# How a nanobody meets a glycine-rich loop and its neighbouring helix

## Two sequences and one site

The target is an SRPBCC family protein from Streptomyces, possibly a single domain of it: MWETTKTAETTAAPQAVWSRYEDPTTWPSWNPELVAVDRQGPFATGTTGTVTNEGQPAMPFTLVSVDEGKGFTMETQPGGGLIAQSICSLTPLDNGGTLISHTMRLDGPPADQVGAAQGPAFAASLDKGVKELAELATR

The binder is a nanobody of 115 residues, numbered sequentially along the chain, and it began as: QVQLQESGGGLVQAGGSLRLSCAASGSFSGYAVMTWYRQAPGKQREWVATMSSDGSAGYASSVEGRFTLSRDNAKNTVYLQMNSLKPEDTAVYYCNLIEWLSGYWGQGTQVTVSS

A model of the two together, with the target as the first chain:
């Protein structure tokens, strides 16, 4: 198992950040490599769809957990027995803002090798994305 | 747009050796991870070995010490040297490439180990 977590604070309230998770058309603006999301249903546990990264085929996902206003987990299986999870959570701050936490987790037989090879790029992309979401949520 | 082509399969007697190749074409990053899987008839696909672009490798316990990964970066090719082959190694061997959480599969190459 390999994972990395990046966080950012925003002055935006948790519901403002949550609304961007709910709207898949916003996802490319805070996911640097993502070009399309096609969610086939409500933003709820069990909903499936596809995500498409630049230059790659569309990949199926499942929302394995959605805790409205608080967090969600999206799971993909990129191949080779790899299981990838994007785990997003929101914590209210005393000032009315939000602490945004995004975790990428890899499991399955190749997870250690993929994490060793691609982990630094994943961490940089995740850090850029969480900071962009924190800024975009105030608009 | 990655395409993978496996080659090197065939019929071999137990105790023999084969070398499989997985050649990748198209556009992909230097971070791509190439993985070998195998599937015997009626069985689930099983992980065999993984080679990253930096040369690190991992092996399933069933093949460790007998199978060796290597790569030729100039040809974008990963090799699986299979020594001391056993009848239970009989399977279709598949190459898989994972890049930025997207996976690509080859068509497979048959390995048959006779007793």
């Amino acid at each position: 198992m390999w994972e990395t977590t990046k966080t950012a604070e925003t002055t935006a309230a948790p519901q403002a950040v949550w609304s961007r998770y709910e709207d898949p058309t916003t996802w490319p603006s805070w996911n640097p490599e993502l070009v399309a999301v096609d969610r086939q249903g409500p933003f709820a546990t069990g909903t499936t769809g596809t995500v498409t990264n630049e230059g790659q085929p569309a990949m199926p996902f499942t929302l394995v957990s959605v805790d409205e206003g608080k967090g969600f987990t999206m799971e993909t299986q990129p191949g080779g027995g790899l299981i990838a999870q994007s785990i997003c959570s929101l914590t209210p701050l005393d000032n009315g803002g939000t602490l945004i936490s995004h975790t990428m987790r890899l499991d399955g037989p190749p997870a250690d090798q993929v994490g060793a090879a691609q982990g630094p790029a994943f961490a940089a992309s995740l850090d850029k994305g969480v900071k962009e979401l924190a800024e975009l949520a105030t608009r | 747009q990655v395409q993978l082509q496996e080659s090197g399969g065939g019929l071999v007697q137990a105790g023999g050796s084969l070398r499989l190749s997985c050649a990748a074409s198209g556009s992909f990053s230097g971070y791509a991870v190439m993985t070998w899987y195998r599937q015997a008839p009626g069985k689930q696909r099983e992980w065999v070995a993984t080679m990253s672009s930096d040369g690190s490798a991992g092996y399933a316990s069933s093949v460790e010490g007998r199978f060796t990964l290597s790569r030729d970066n100039a040809k974008n090719t990963v090799y699986l040297q299979m020594n001391s082959l056993k009848p239970e190694d009989t399977a279709v061997y598949y190459c898989n490439l994972i890049e930025w959480l997207s996976g690509y599969w080859g068509q497979g190459t048959q390995v048959t180990v006779s007793s």

Proteins of the SRPBCC superfamily typically fold around a hydrophobic ligand-binding cavity. The site considered here combines a loop, Pro78 to Leu82, rich in glycine, with helical residues running from Pro110 to Ser125. Strand residues Ala84, Met104 and Leu106 add an apolar patch, while Glu33, Glu54 and Gln56 supply polar character at the edge.

In the starting model, the binder's CDR3 did much of the work. Its Trp100 lay against the target's Ala121, Phe122 and Ser125, and its Leu101 sat among Pro78, Ala84, Met104 and Phe122. CDR1 and CDR2 leaned on the helix around Val114, Ala117 and Gln113.

The structures are computer models, and every verdict of better or worse comes from predicted interface quality, not from a measured affinity. Each trial was compared with the best design so far, called the parent.

## The CDR2 edge and the CDR3 tip

Trial 1 placed an arginine in CDR2 with the edit G58R. In terms of binding the target, it presumably made the binder inferior to the parent, which stayed in place. Gly58 had made only marginal contact with the target's Gln113. The model did not settle on a reliable placement for Arg58, so its contacts cannot be read. A long, charged side chain replacing a bare glycine may simply have lacked a defined partner.

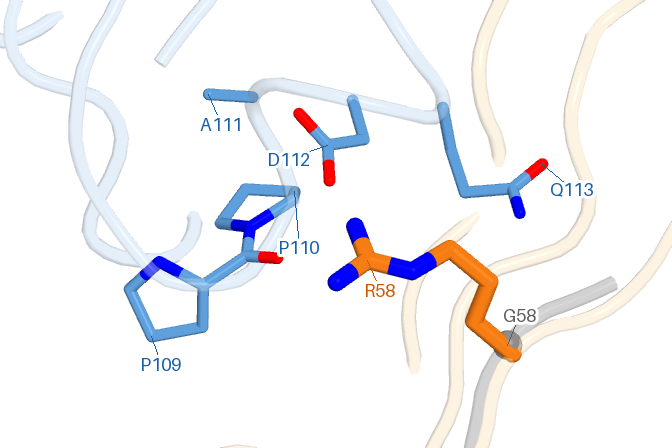
Close-up of G58R, with the variant laid onto the earlier design's pose: old side chain gray, new one orange, and target residues Pro109, Pro110, Ala111, Asp112 and Gln113 blue. Only one of the repeated predictions is pictured each time, with dashes for its possible hydrogen bonds; only those that persist from model to model count as bonds in the text.

Trial 2 moved to the tip of CDR3 with G103S. The variant was likely to bind the target more avidly than the parent, and it became the new parent. Gly103 had shared a backbone-to-backbone hydrogen bond with the target's Pro78. Ser103 kept that bond, added a side-chain hydrogen bond to the Pro78 backbone, and rested against Gly79. A small polar side chain probably gained contact here without crowding the loop.

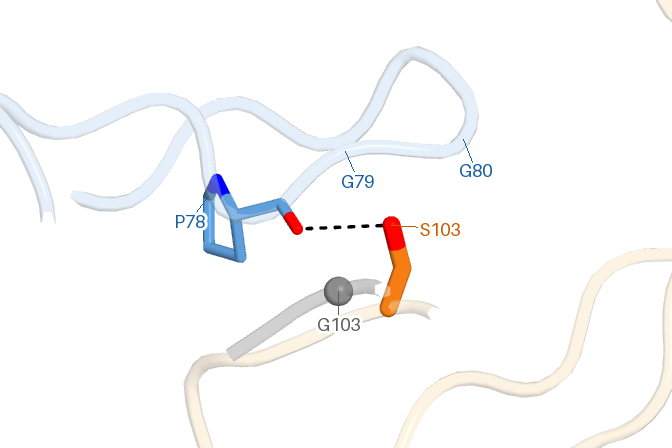
Close-up of G103S beside target residues Pro78, Gly79 and Gly80.

Trial 3 combined G30S in CDR1 with S103G, which put the original glycine back in CDR3. In this variant, predicted recognition of the target was poorer than in the parent, so neither edit was kept. Position 30 had no lasting contact with the target before or after. Gly103 retained the backbone bond to Pro78 but lost the serine's side-chain bond and its contact with Gly79. That agrees with trial 2, which tested the same exchange alone in the other direction, though any share due to Ser30 remains unknown.

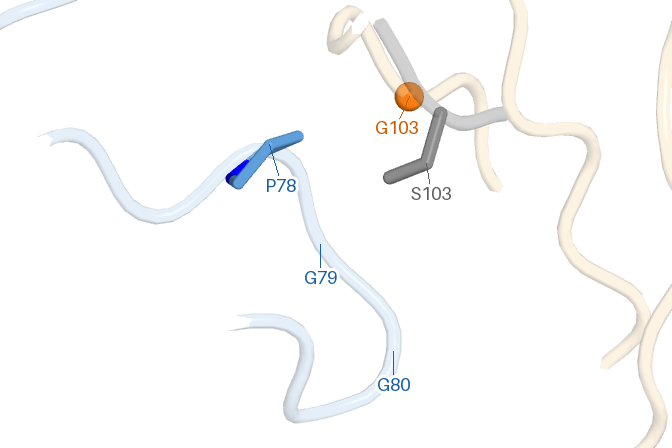
Close-up of S103G beside target residues Pro78, Gly79 and Gly80.

## CDR1 against the helix

Trial 4 shortened a CDR1 side chain with Y31T. In terms of binding the target, the edit presumably made the binder superior to the parent, and it was carried forward. Tyr31 had covered the target's Ala117 while its backbone bonded to Gln118. Thr31 kept the backbone bond but gave up the contact with Ala117. Elsewhere, the binder's Ser103 gained a side-chain bond to the Gly80 backbone. The smaller residue may have let the binder settle slightly differently, but the contacts at position 31 do not themselves explain the gain.

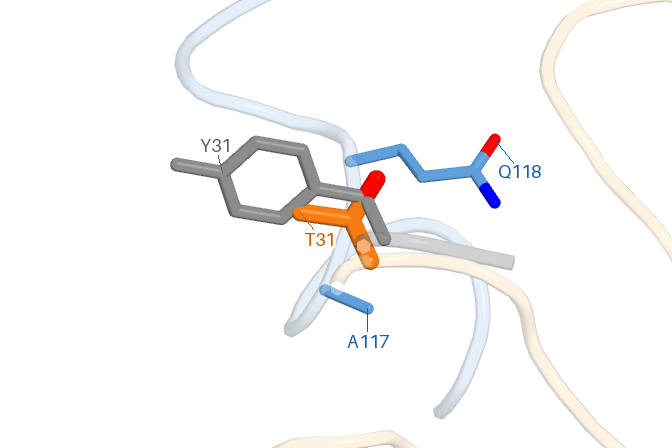
Close-up of Y31T beside target residues Ala117 and Gln118.

## CDR2 position 58 and CDR3 position 101

Trial 5 returned to G58R, now on the parent carrying Thr31 and Ser103. The variant was likely to bind the target less avidly than the parent, and Gly58 stayed. This time Arg58 had a defined place, lying against the target's Gln113, and the binder's Tyr104 gained a hydrogen bond to Gln56. However, no salt bridge to nearby Asp112 was modelled, so the arginine's charge probably went largely unused.

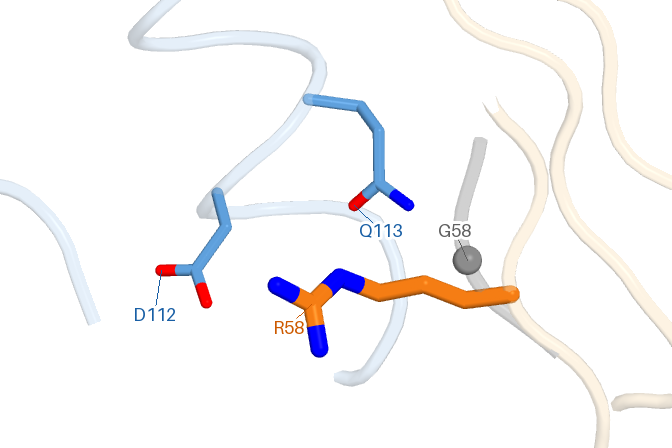
Close-up of G58R beside target residues Asp112 and Gln113.

Trial 6 changed the CDR3 residue Leu101 with L101H. Predicted recognition of the target was poorer than in the parent, and the edit was dropped. Leu101 had nestled against the target's Pro78, whereas His101 turned up against Asn53. The binder's Ser103 also lost its backbone-to-backbone bond with Pro78. Histidine is more polar than leucine, which probably suits this largely apolar pocket less well.

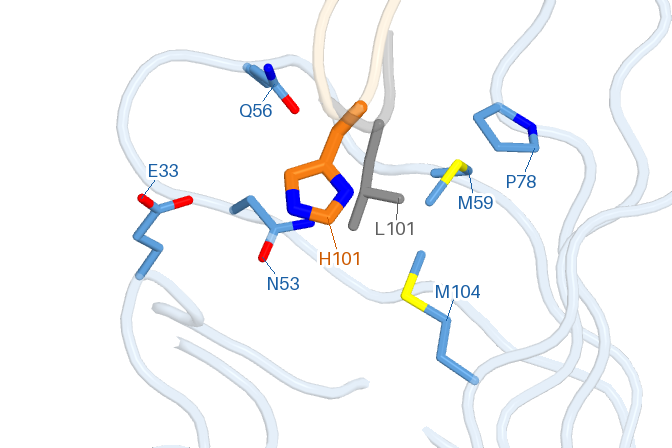
Close-up of L101H beside target residues Glu33, Asn53, Gln56, Met59, Pro78 and Met104.

## CDR1 and CDR2 side by side

Trial 7 paired T31Y in CDR1 with S52G in CDR2. In terms of binding the target, the pair presumably made the binder inferior to the parent, which was retained. Tyr31 regained the target's Ala117 and kept the backbone bond to Gln118. Gly52, without a side chain, nearly lost touch with Gln113, where Ser52 had been in firm contact. The binder's Ser103 also lost its bond to the Gly80 backbone. Trial 4 had already favored threonine over tyrosine at position 31; the effect of S52G was not isolated.

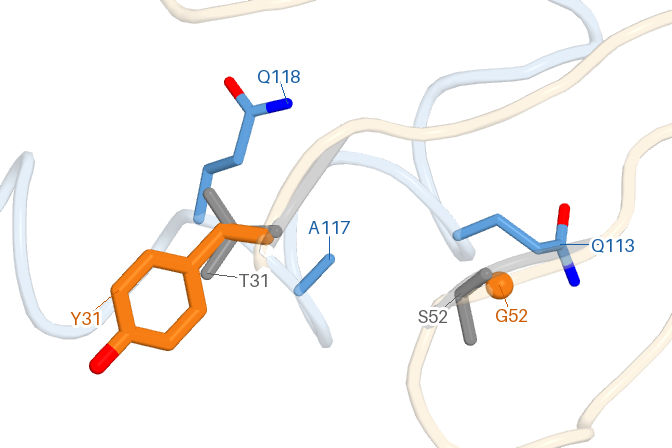
Close-up of T31Y and S52G beside target residues Gln113, Ala117 and Gln118.

Trial 8 tried T31N and S52T at the same two positions. This variant, too, was likely to bind the target less avidly than the parent, so Thr31 and Ser52 remained. Asn31 preserved the backbone bond to the target's Gln118, and Thr52 still lay against Gln113. The one recorded loss was again the bond from the binder's Ser103 to Gly80. Local contacts therefore explain little, and the two edits cannot be separated.

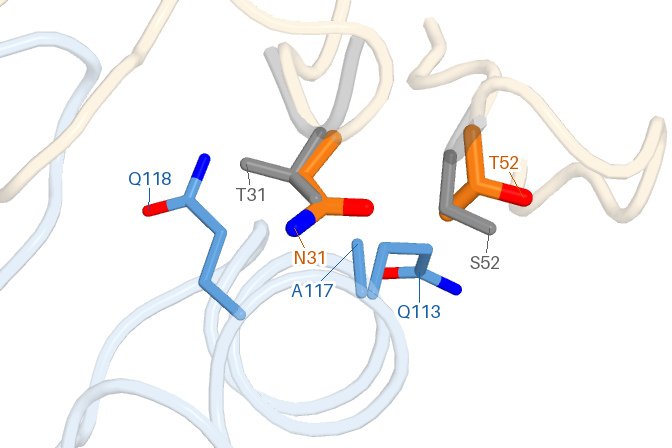
Close-up of T31N and S52T beside target residues Gln113, Ala117 and Gln118.

## The CDR2 floor and its CDR1 neighbour

Trial 9 enlarged a central CDR2 residue with T50Y. Predicted recognition of the target was far poorer than in the parent, and the edit was rejected. Thr50 had fitted against the target's Pro110 and Gln113. With Tyr50, the model gave no trustworthy placement, so no new contacts can be described. The bulky aromatic ring was probably too large for the space threonine had occupied.

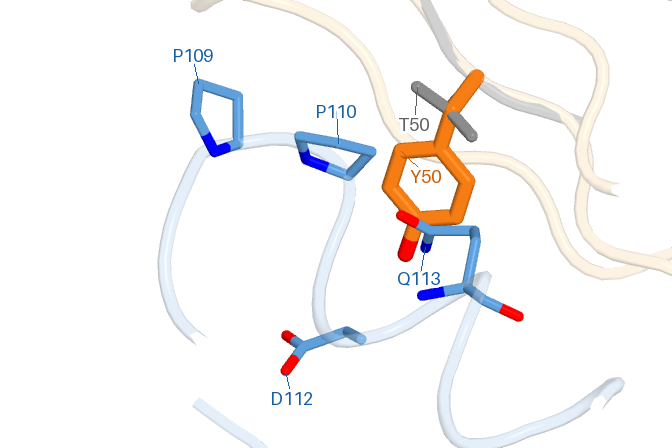
Close-up of T50Y, with the variant laid onto the earlier design's pose, beside target residues Pro109, Pro110, Asp112 and Gln113.

Trial 10 kept a branched side chain at that position but made it wholly apolar, with T50I. In terms of binding the target, it presumably made the binder far inferior to the parent, so Thr50 stayed. Ile50 still met both Pro110 and Gln113, while the binder's Ser52 lost its contact with Gln113. Losing threonine's hydroxyl beside a polar glutamine may have hurt, but the contacts do not account for so large a drop.

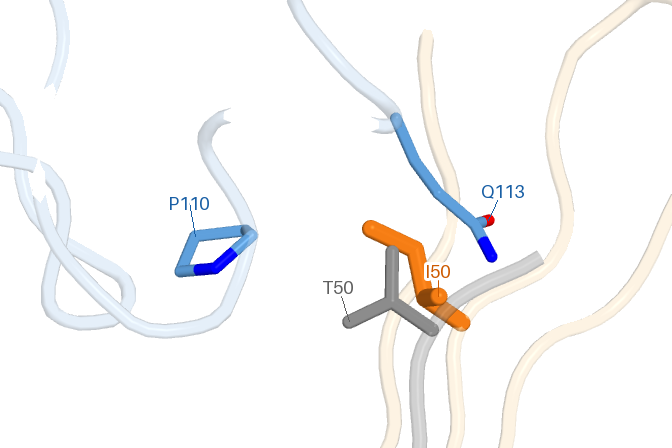
Close-up of T50I beside target residues Pro110 and Gln113.

Trial 11 enlarged a CDR1 residue with A32L. The variant was likely to bind the target less avidly than the parent, and Ala32 was kept. Ala32 had only grazed the target's Gln118, and Leu32 made no lasting contact at all. The added bulk evidently bought no new contact, though that alone hardly explains the decline.

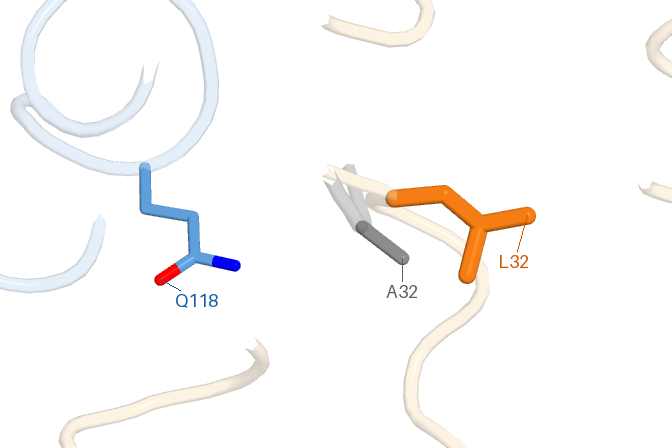
Close-up of A32L beside target residue Gln118.

## The CDR3 tip at the glycine-rich loop

Trial 12 made the CDR3 tip greasier with S103L. Predicted recognition of the target improved over the parent, and Leu103 was carried forward. Ser103 had offered hydrogen bonds to the backbones of Pro78 and Gly80 as well as contact with Gly79. Leu103 gave up those bonds and lay against Pro78 and Gly79, while the binder's Leu101 gained contact with Leu106. An apolar side chain probably suits this surface better than a small polar one.

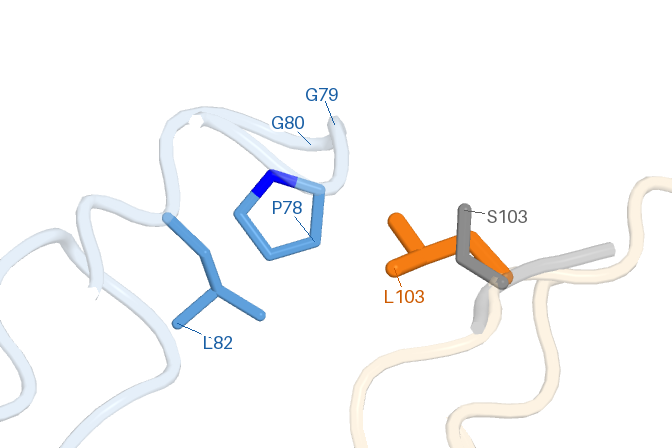
Close-up of S103L beside target residues Pro78, Gly79, Gly80 and Leu82.

Trial 13 replaced that leucine with an aromatic residue, L103Y. In terms of binding the target, the edit presumably made the binder inferior to the parent, and Leu103 stayed. Tyr103 actually touched more of the loop, reaching Pro78, Gly79, Gly80 and Leu82, with a side-chain bond to the Gly79 backbone. Yet the binder's Val33 lost Gln113, Thr50 lost Pro110, and Ile98 lost Leu82. The larger ring may have won local contact at its neighbours' expense.

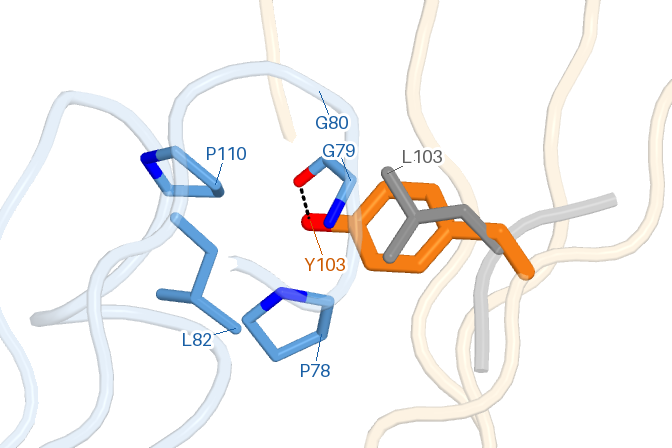
Close-up of L103Y beside target residues Pro78, Gly79, Gly80, Leu82 and Pro110.

Trial 14 put a negative charge at the tip with L103E. The variant was likely to bind the target far less avidly than the parent, and it was set aside. Glu103 kept Gly79 and bonded through its side chain to the Gly80 backbone, but it lost Pro78. Burying a charge against this apolar surface without an opposite charge was probably costly.

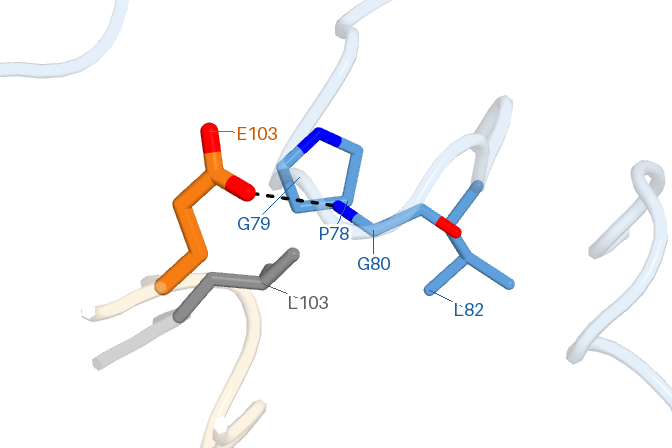
Close-up of L103E beside target residues Pro78, Gly79, Gly80 and Leu82.

## CDR2 and CDR3 around the rim

Trial 15 joined S53P in CDR2 to S102R in CDR3. Predicted recognition of the target improved over the parent, and both edits were kept. Pro53 lay against the target's Ala117, which Ser53 had scarcely reached. Ser102 had made a hydrogen bond to Gln56; Arg102 instead bonded through its side chain to the Gly55 backbone while still lying against Gln56. Arginine's positive charge may also suit a rim containing Glu33 and Glu54. Nothing separates the two contributions.

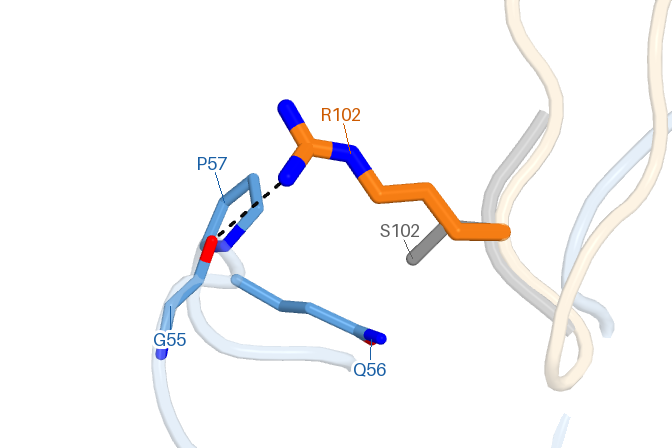
Close-up of S102R beside target residues Gly55, Gln56 and Pro57.

Trial 16 restored serine at the CDR3 tip with L103S. In terms of binding the target, it presumably made the binder far inferior to the parent, so Leu103 remained. Ser103 recovered its backbone bond with the target's Pro78 and a side-chain bond to the Gly80 backbone. Meanwhile, the binder's Trp100 lost Glu33 and its Leu101 lost Leu106. As in trial 12, the apolar side chain was probably worth more than the extra hydrogen bonds.

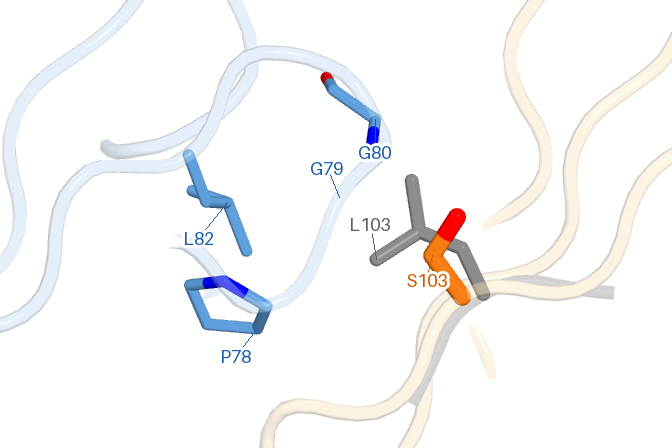
Close-up of L103S beside target residues Pro78, Gly79, Gly80 and Leu82.

Trial 17 combined G58R in CDR2 with E99D in CDR3. The variant was likely to bind the target more avidly than the parent, and both edits were adopted. Arg58 now formed a salt bridge with the target's Asp112 and lay against Gln113. Asp99, like Glu99 before it, only skimmed Gln118. The binder's Thr50 and Ser52 gained hydrogen bonds to Gln113, although some neighbouring contacts were lost. The new charge pair probably helped, but E99D may have contributed too.

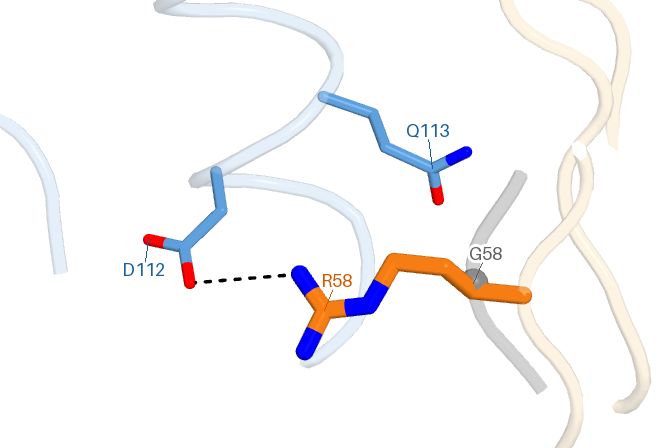
Close-up of G58R beside target residues Asp112 and Gln113.

## The assembled interface

The design from trial 17 was the best overall, and it was predicted to be far better than the start. It carries Y31T, S53P, G58R, E99D, S102R and G103L: QVQLQESGGGLVQAGGSLRLSCAASGSFSGTAVMTWYRQAPGKQREWVATMSPDGSARYASSVEGRFTLSRDNAKNTVYLQMNSLKPEDTAVYYCNLIDWLRLYWGQGTQVTVSS

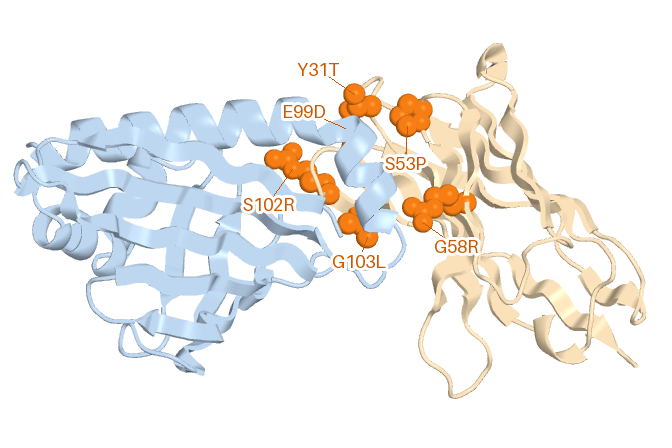
The whole final complex, with the target pale blue, the binder pale orange, and the side chains that differ from the start shown as orange spheres.

## What this target wants from a binder

The predictions favor an apolar CDR3 core. Leu101 belongs among the target's Met104, Leu106 and Phe122, and histidine there fared worse. Trp100, never varied, covers Ala121, Phe122 and Ser125. At position 103, leucine against Pro78 and Gly79 was the best choice tried: serine beat glycine but lost to leucine, tyrosine also lost to leucine, and glutamate fell far behind. Counting hydrogen bonds would have misled a designer here.

Facing the helix, compact side chains are favored. Threonine outdid tyrosine at position 31, and alanine outdid leucine at 32. Threonine at 50 should be left alone, since tyrosine and isoleucine were both far worse. Serine at 52 looks sound beside Gln113, but its alternatives were tested only alongside changes at 31.

Positive charge is favored at the rim, with reservations. Arg102 pairs with Glu33 in the final model, but it arrived together with Pro53. Arg58 was unfavorable twice on its own and was favored only in a later parent, alongside E99D, when it paired with Asp112. The lesson is to seek a modelled partner for each charge, and to retest a rejected edit once its surroundings have changed.